Varying a minibinder against a phage repressor protein

A phenylalanine on a helix, flanked by strands that carry both hydrophobic and acidic side chains, marks this site on a phage repressor protein from Enterobacterales. Structures and binding outcomes here are all computed, with no affinity measurement behind them.

Target sequence, possibly a single domain: MDLTNGGRGAIERMVQAYGFKTRQQLCDQLGVSKSTLATRYMRDSFPSDWVIQCALETGMSLRWIAFGAGPQQDVGDIDVSTLPKSKLINGRLQDDGFYLFDKSFLPEQLQNPIVIVEQDAEHICERQFEDVRDGKWVVDIDGEISVRELARLPVNRIRVEGGKIPFECSLTDINIIAKVLINCIK

Starting 65-residue binder: RTYTLREAEIKAAIAKHFGVSPENIEIEPISTDDARPVEFFRLIITRPGRPPDHIFFSLPRERRR

Co-folded model of the target and the binder:
């Protein structure tokens, strides 16, 4: 995603999203003064509050308004992804419904995602992967599922952290369930 | 986290969109380890007799210049 950290871009896309021709028309719509809008425009300050309001009022893509990325309008209803979630309790996964994600939140090109919910964290994971590389993974160790940091070692071995005591094993000694893409801290 | 003066206006717009009272809308910032220069949020919508709906979204990180 190519992010312009610019409030200018966001303001211009909001003018376009409402179908206006001038920034003055946007001021009237948002209920803000011309000087307030001009200051944010000149400072290139991102107007989070205006962007949220615009997305809701116009039905245009939040991702497009905020980032200039993707199509200007989502297809059909609000273009949110529904991801299954499972609670991870005492080494076991229990299906627990779904979370909804705007396209602005998720990495691109997810194939088989799942959210793993722990006491202090929510992990957005991908179950479709080819290689196990350094990073955080959902693993099954002798029937106990956990989220672990893995590091590759020579001769197809791995270092496994995230429990009380780190250990090393062959990559084939454990079952790799999913790659963790984003950790959300509670 | 304290929102700006416009928090009430944002909640009212979201509430109108979803057909709920503004008191049933909460926007919660989320800390993540994602490297993108964005701020992450969770929209929580509470309706009687059902679990809350959670909608995750992000916005560009505010620049300080």
């Amino acid at each position: 995603m190519d992010l312009t950290n610019g409030g200018r871009g966001a303001i211009e896309r909001m003018v376009q999203a409402y179908g206006f021709k001038t920034r003055q028309q946007l001021c009237d719509q948002l209920g803000v003064s011309k000087s307030t809008l001009a200051t944010r425009y000149m400072r290139d300050s991102f107007p989070s509050d205006w962007v949220i309001q615009c997305a809701l009022e116009t039905g245009m893509s939040l991702r497009w308004i905020a980032f200039g990325a993707g199509p200007q309008q989502d297809v059909g209803d609000i273009d949110v992804s529904t991801l299954p979630k499972s609670k991870l309790i005492n080494g076991r996964l229990q299906d627990d419904g779904f979370y909804l994600f705007d396209k602005s939140f998720l990495p691109e090109q997810l194939q088989n995602p799942i959210v793993i919910v722990e006491q202090d964290a929510e992990h957005i994971c991908e179950r479709q992967f080819e290689d196990v590389r350094d990073g955080k993974w959902v693993v099954d160790i002798d029937g106990e599922i956990s989220v672990r940091e893995l590091a590759r070692l020579p001769v197809n071995r791995i270092r496994v952290e995230g429990g009380k005591i780190p250990f090393e094993c062959s990559l084939t000694d454990i079952n790799i369930i999913a790659k963790v893409l984003i950790n959300c801290i509670k | 986290r304290t929102y700006t003066l416009r928090e009430a206006e944002i909640k009212a717009a979201i509430a109108k969109h979803f057909g709920v009272s503004p008191e049933n809308i909460e926007i919660e910032p989320i800390s993540t380890d994602d490297a993108r220069p964005v701020e992450f949020f969770r929209l929580i919508i509470t309706r009687p007799g059902r679990p809350p709906d959670h909608i995750f979204f992000s916005l560009p990180r505010e620049r300080r210049r």

In the starting model, the binder's third strand pairs with target Leu100 and Asp102, and binder Phe40 and Phe56 meet that phenylalanine, Phe105. A binder loop follows target residues 182 to 185. Substitutions are always in the binder, and each variant is built from and compared with the incumbent, the best design so far.

1. The Thr2Asn, Ile55Leu variant is predicted to bind more strongly than the start. Position 2, in a loop, has no steady target contact either way. On strand 3, Ile55 meets only target Leu100, whereas Leu55 also reaches Val80 and Phe101. Leucine branches farther from the backbone and may fit this hydrophobic patch better, though its effect is not isolated. This variant becomes the incumbent.

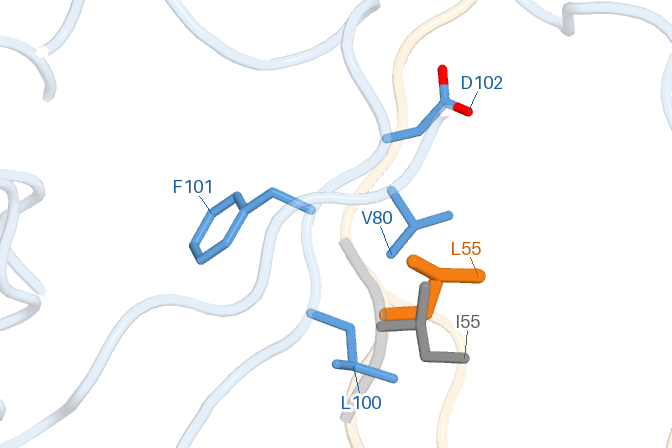
Ile55Leu beside target Val80, Leu100, Phe101 and Asp102, with the old side chain gray, the new one orange and the target's residues blue. In every panel, a dashed line is a polar contact in that particular model; only those that persist from model to model count as bonds in the text.

2. Should Leu5Ala, Val38Arg and Phe57His be adopted, the target is expected to be held more tightly. Helix position 5 stays off the interface. On strand 2, Arg38 replaces valine's contact with target Phe67 by a hydrogen bond to Ser104. On strand 3, His57 leaves phenylalanine's partners, target Ile52 and Leu62, and hydrogen-bonds to Asp102. The pose shifts: binder His17 reaches target Ile78, and binder Phe18 and Asp53 reach Leu100. Hydrogen-bond donors plausibly suit this polar stretch. All three substitutions are carried forward.

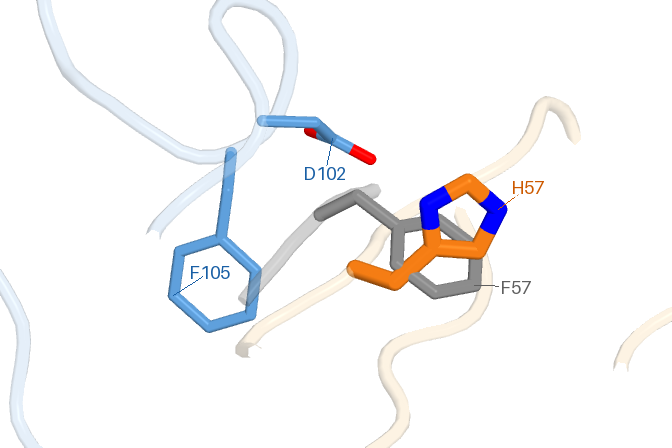
Phe57His near target Asp102 and Phe105, with the old binder laid onto the new pose.

3. Following Ser31Glu, Thr32Val and Arg50Gln, all in loops, the binder is predicted to bind more weakly. Glu31 keeps the backbone hydrogen bond to target Ile185 but loses serine's packing there. Val32 retains target Cys184 and gives up Ile182. Gln50 rests against target Gly68 without arginine's hydrogen bond to its backbone. These small losses may add up, and the incumbent stays.

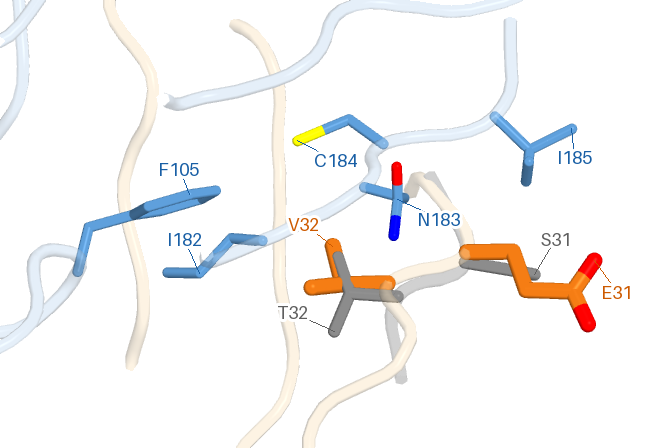
Thr32Val and Ser31Glu with target Phe105 and residues Ile182 through Ile185.

4. For the Ser31Glu, His54Gln variant, computed binding is far weaker than the incumbent's. Glu31 again keeps only its backbone bond to target Ile185. On strand 3, Gln54 preserves histidine's contact with target Tyr99 and backbone pairing with Leu100. Binder Ser58 loses hydrogen bonds to target Asp102 and Phe105, but the local changes do little to explain so large a drop.

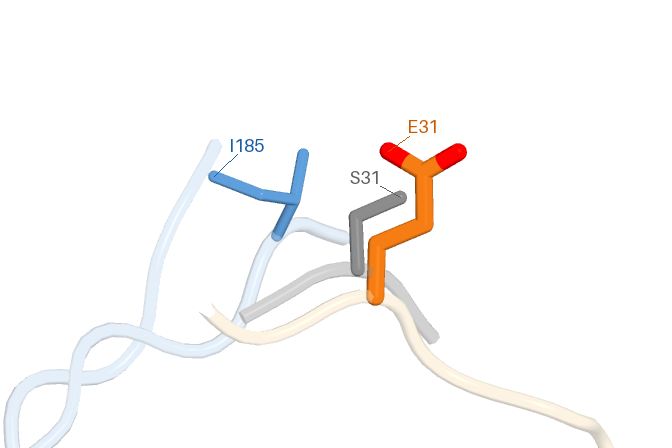
Ser31Glu beside target Ile185.

5. The Thr32Ala, Arg38Lys, Phe56Leu variant is expected to bind far less strongly. It has no reliable modelled placement, so only the old contacts can be read. Thr32 meets target Ile182 and Cys184, and Arg38 bonds to Ser104. Phe56, on strand 3, lies against target Tyr99, Phe101, Phe105, Glu122 and Cys184. Leucine may underfill that largely aromatic pocket, although all three side chains shrink together.

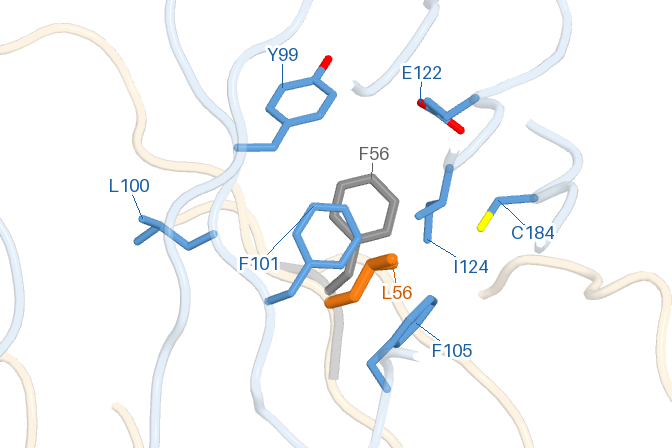
Phe56Leu among target Tyr99, Leu100, Phe101, Phe105, Glu122, Ile124 and Cys184, with the variant laid onto the earlier design's pose.

6. With Lys16Arg and Ser31Glu adopted, the predicted hold on the target is weaker. Helix residue Lys16 has no steady partner, and arginine only grazes target Gln72. Here Glu31 keeps both the backbone bond and the packing with target Ile185, so loss of that packing cannot be a general explanation for variants carrying it. Binder Phe56 slips off target Cys184, which may contribute.

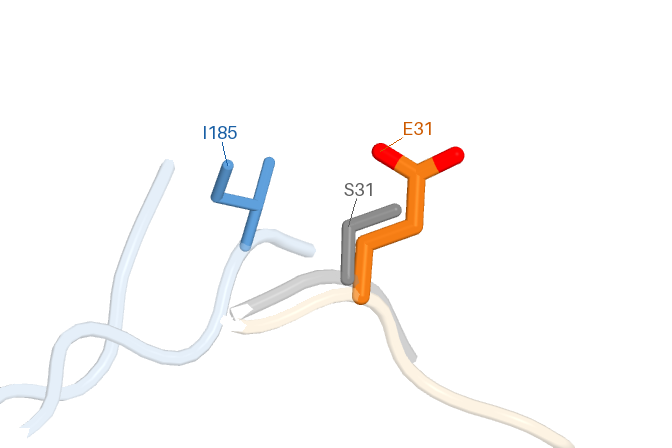
Ser31Glu next to target Ile185.

7. After Lys16Arg and Asp53Leu, modelled binding is weaker. Arg16 brushes target Gly70 and Pro71. On strand 3, Leu53 keeps aspartate's contact with target Leu100 and adds Phe98, while binder Ser58 loses its hydrogen bond to the Phe105 backbone. The extra hydrophobic contact looks favorable in itself, and the contacts leave the decline largely unexplained.

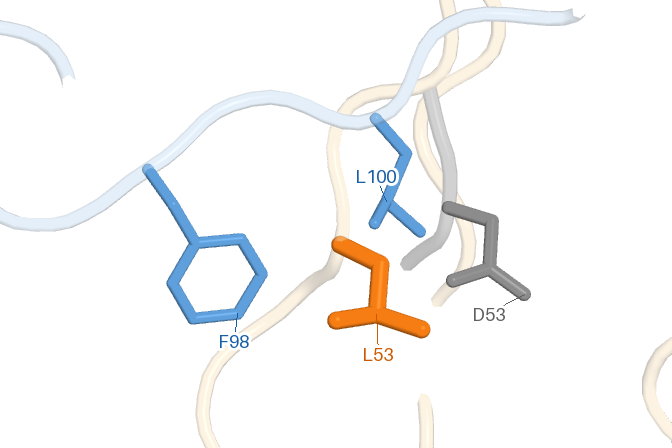
Asp53Leu beside target Phe98 and Leu100.

8. The His17Met, Phe18Met, Leu55Arg variant is computed to bind far less strongly than the incumbent. In the helix, His17 lies against target Pro71 and Ile78, and Phe18 against Gly70 and Leu100; neither methionine finds a steady partner. Arg55 keeps target Leu100 but loses Phe101, and binder His54 loses its backbone pairing with Leu100. Removing two rings and placing a charge by the hydrophobic patch could both be costly.

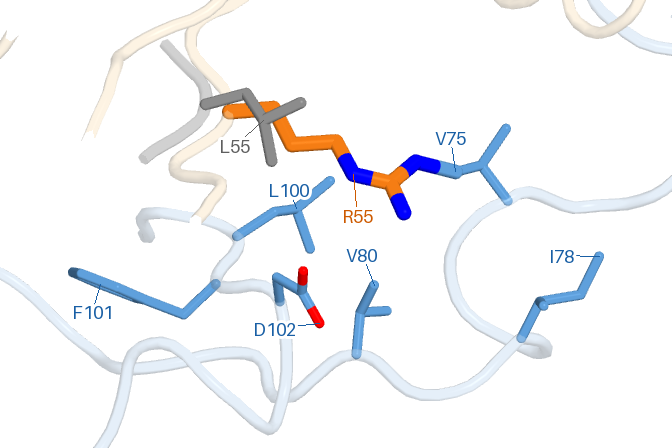
Leu55Arg with target Val75, Ile78, Val80, Leu100, Phe101 and Asp102.

9. The His17Pro, Phe56Ser variant is predicted to bind much more weakly. Pro17 trades histidine's packing for a backbone hydrogen bond with target Gln72, and proline tends to disturb a helix. Ser56 maintains strand pairing and still touches target Phe101 and Phe105, but loses Tyr99, Glu122 and Cys184. As with leucine, a smaller side chain may leave this pocket underfilled.

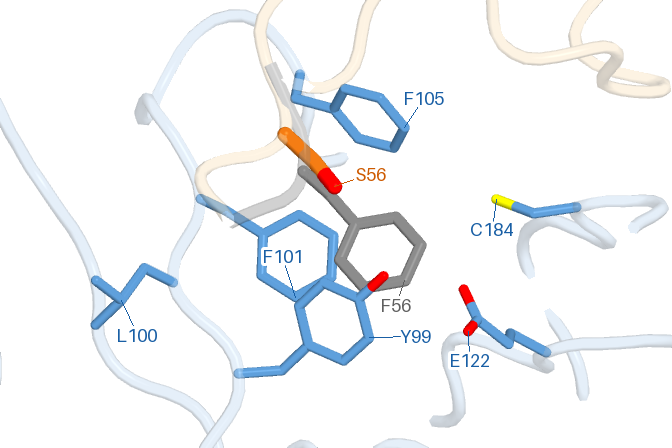
Phe56Ser among target Tyr99, Leu100, Phe101, Phe105, Glu122 and Cys184.

10. Should Gly19Ala, Arg38Trp and Ser58Thr be adopted, the target is predicted to be held far more weakly. Loop position 19 has no steady contact either way. Trp38 only skims target Ser104, losing arginine's hydrogen bond. On strand 3, Thr58 keeps a bond to the Ser104 side chain and contact with Phe105, but loses serine's other bonds to target Asp102, Ser104 and Phe105. Its added methyl may crowd that network.

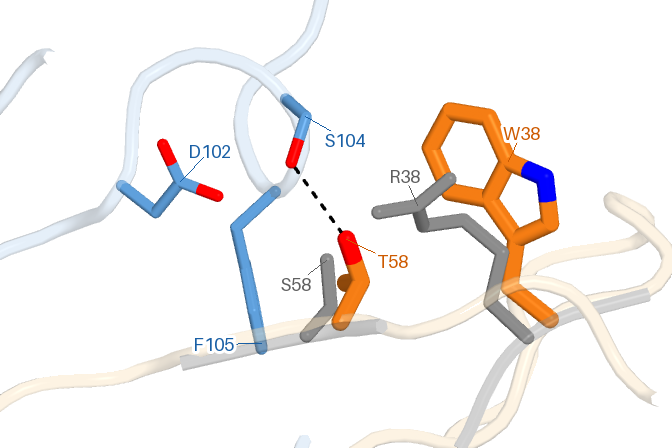
Ser58Thr and Arg38Trp near target Asp102, Ser104 and Phe105.

11. Following Arg38His, Arg42Asp and Arg47Tyr, predicted binding is far weaker. The model cannot place this binder with confidence. In the incumbent, Arg38 bonds to target Ser104, Arg42 on strand 2 forms a salt bridge with Glu122, and loop residue Arg47 grazes Gly68 and Gly70. Asp42 would set like charges face to face, a plausible liability among three lost arginines.

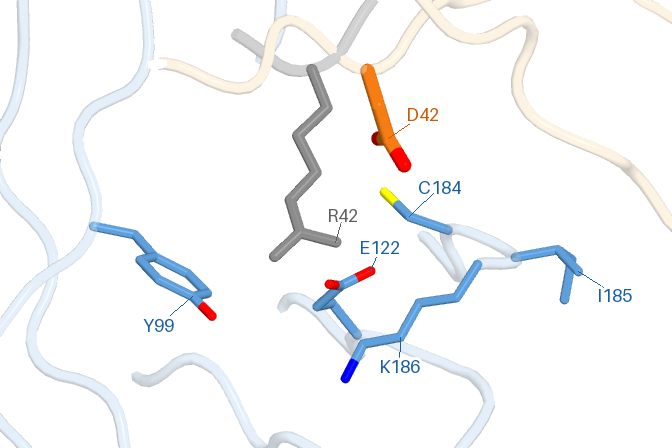
Arg42Asp with target Tyr99, Glu122, Cys184, Ile185 and Lys186, the variant laid onto the earlier design's pose.

12. For Asp33Glu, Arg47Ser and Arg50Leu, all in loops, computed binding falls far below the incumbent's. Asp33 hydrogen-bonds to both backbone and side chain of target Asn183; Glu33 keeps contact but bonds only to the side chain. Ser47 and Leu50 have no steady partners, and the bond to target Gly68 is gone. Glutamate's extra methylene may put the loop out of register.

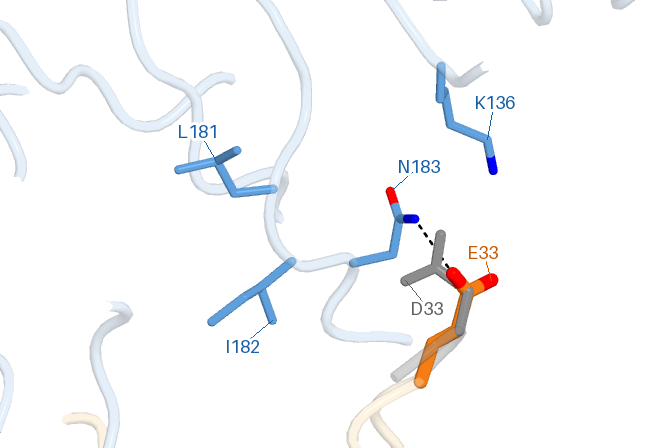
Asp33Glu near target Lys136, Leu181, Ile182 and Asn183.

13. The Phe18His, Leu55Gln, His57Arg variant is expected to bind far less strongly. The pose shifts, His18 loses phenylalanine's contacts with target Gly70 and Leu100, and Gln55 keeps Leu100 but loses Phe101. Arg57 turns histidine's hydrogen bond with target Asp102 into a salt bridge. That gain apparently cannot offset two polar replacements at the hydrophobic patch.

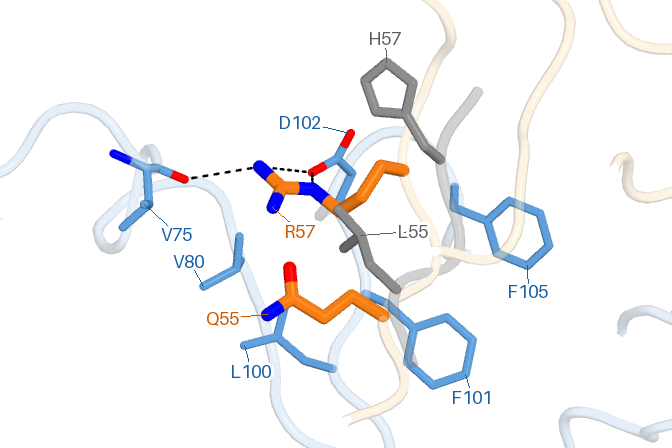
His57Arg and Leu55Gln with target Val75, Val80, Leu100, Phe101, Asp102 and Phe105.

14. If Thr32Ile, Phe40Glu and Phe56Leu are adopted, the expected hold on the target is much weaker. No dependable pose emerges. Ile32 adds bulk where threonine meets target Ile182 and Cys184. Phe40, on strand 2, and Phe56 both contact target Phe105 in the incumbent, so replacing both rings, one with a charge, likely dismantles an aromatic cluster.

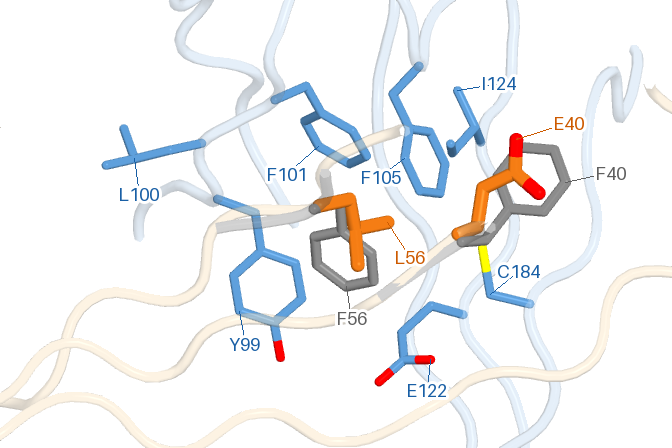
Phe56Leu and Phe40Glu among target Tyr99, Leu100, Phe101, Phe105, Glu122, Ile124 and Cys184, with the variant laid onto the earlier design's pose.

15. Following Ser31Glu, Asp53Gln and His54Gln, the binder is predicted to bind more weakly. Glu31 keeps only its backbone bond to target Ile185, and Gln53 still meets Leu100. Gln54 makes just glancing contact with target Tyr99 and Leu100, without the backbone pairing. Yet the drop is milder than in variant 4, which keeps that pairing, so the contacts do not explain its size.

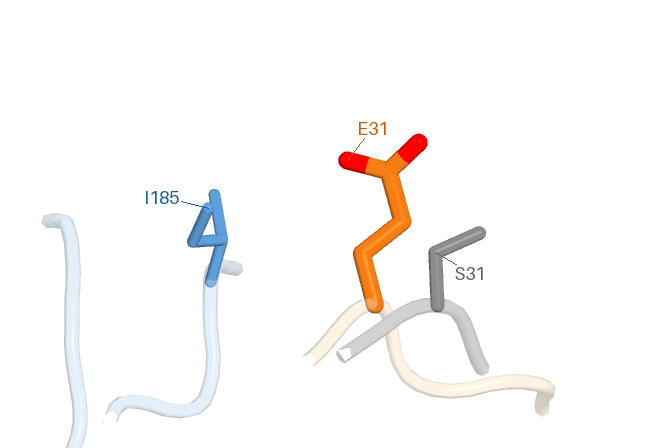
Ser31Glu beside target Ile185, with the old binder laid onto the new pose.

16. The Asp34Asn, Arg42Tyr, Ser58Phe variant is computed to bind far less strongly than the incumbent. Its placement is too uncertain to give contacts. Loop residue Asp34 only brushes target Ile182, so the other changes seem likelier causes. Tyr42 cannot form the salt bridge to target Glu122, and Phe58 puts a bulky ring where serine bonds to Asp102, Ser104 and Phe105.

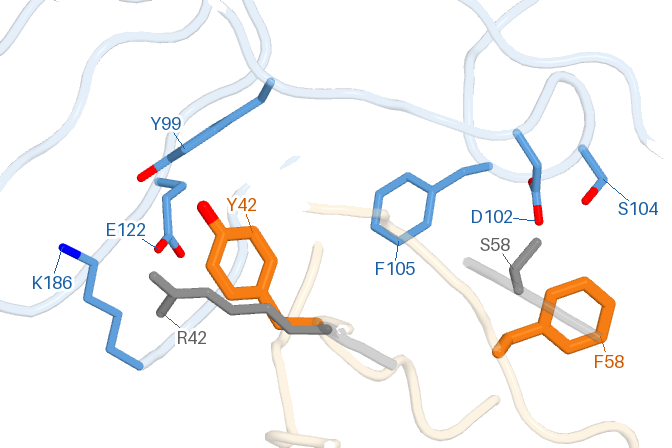
Ser58Phe and Arg42Tyr with target Tyr99, Asp102, Ser104, Phe105, Glu122 and Lys186, the variant laid onto the earlier design's pose.

17. The Arg42Ser, Arg50Lys, Asp53Asn variant is predicted to bind less strongly. Ser42 loses the salt bridge to target Glu122, Lys50 loses the bond to Gly68, and Asn53 stays against Leu100. The pose shifts, and binder Ser58 sheds several hydrogen bonds. Arginine's reach and multiple donors may matter at positions 42 and 50.

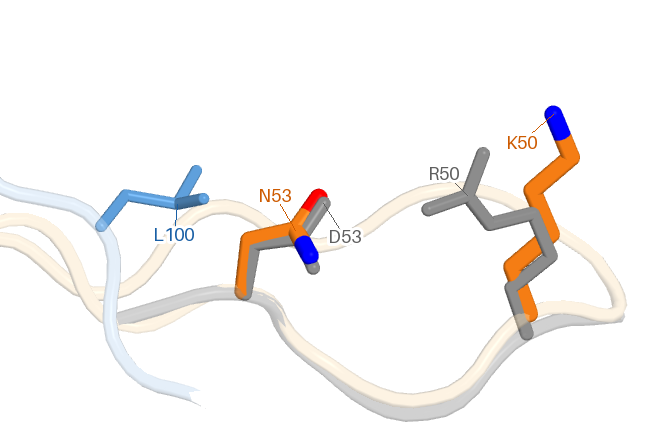
Asp53Asn and Arg50Lys with target Leu100, the old binder laid onto the new pose.

The best design is variant 2, carrying Thr2Asn, Leu5Ala, Val38Arg, Ile55Leu and Phe57His. It is predicted to bind far more strongly than the start, with a confidently modelled interface.

Final sequence: RNYTAREAEIKAAIAKHFGVSPENIEIEPISTDDARPREFFRLIITRPGRPPDHLFHSLPRERRR

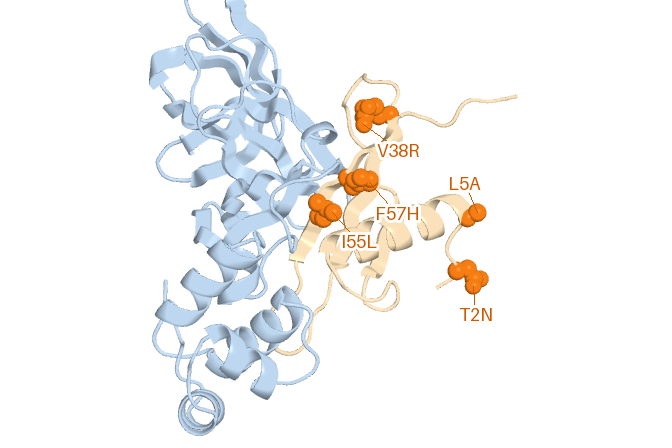
The whole final complex, with the target pale blue, the binder pale orange and side chains that differ from the start as orange spheres.

No substitution is tested alone, so the preferences at individual positions are inferences. The predictions favor a binder strand paired with target Leu100 and Asp102, with phenylalanines at binder positions 40 and 56 against target Phe105. They favor Leu55 and Phe18 on the hydrophobic patch around target Leu100, and His17 against Pro71 and Ile78.

Around this core they favor well-fitted polar groups on the binder: His57 for target Asp102, Arg38 for Ser104, a small Ser58 for Asp102, Ser104 and Phe105, Arg42 for Glu122, and Arg50 for the Gly68 backbone. Binder Ser31, Thr32 and Asp33 suit the target strand from Ile182 to Ile185.

The predictions disfavor designs with smaller side chains at binder position 56, larger ones at 31, 33 or 58, polar ones at 18 or 55, or replacements for the arginines at 38, 42 and 50.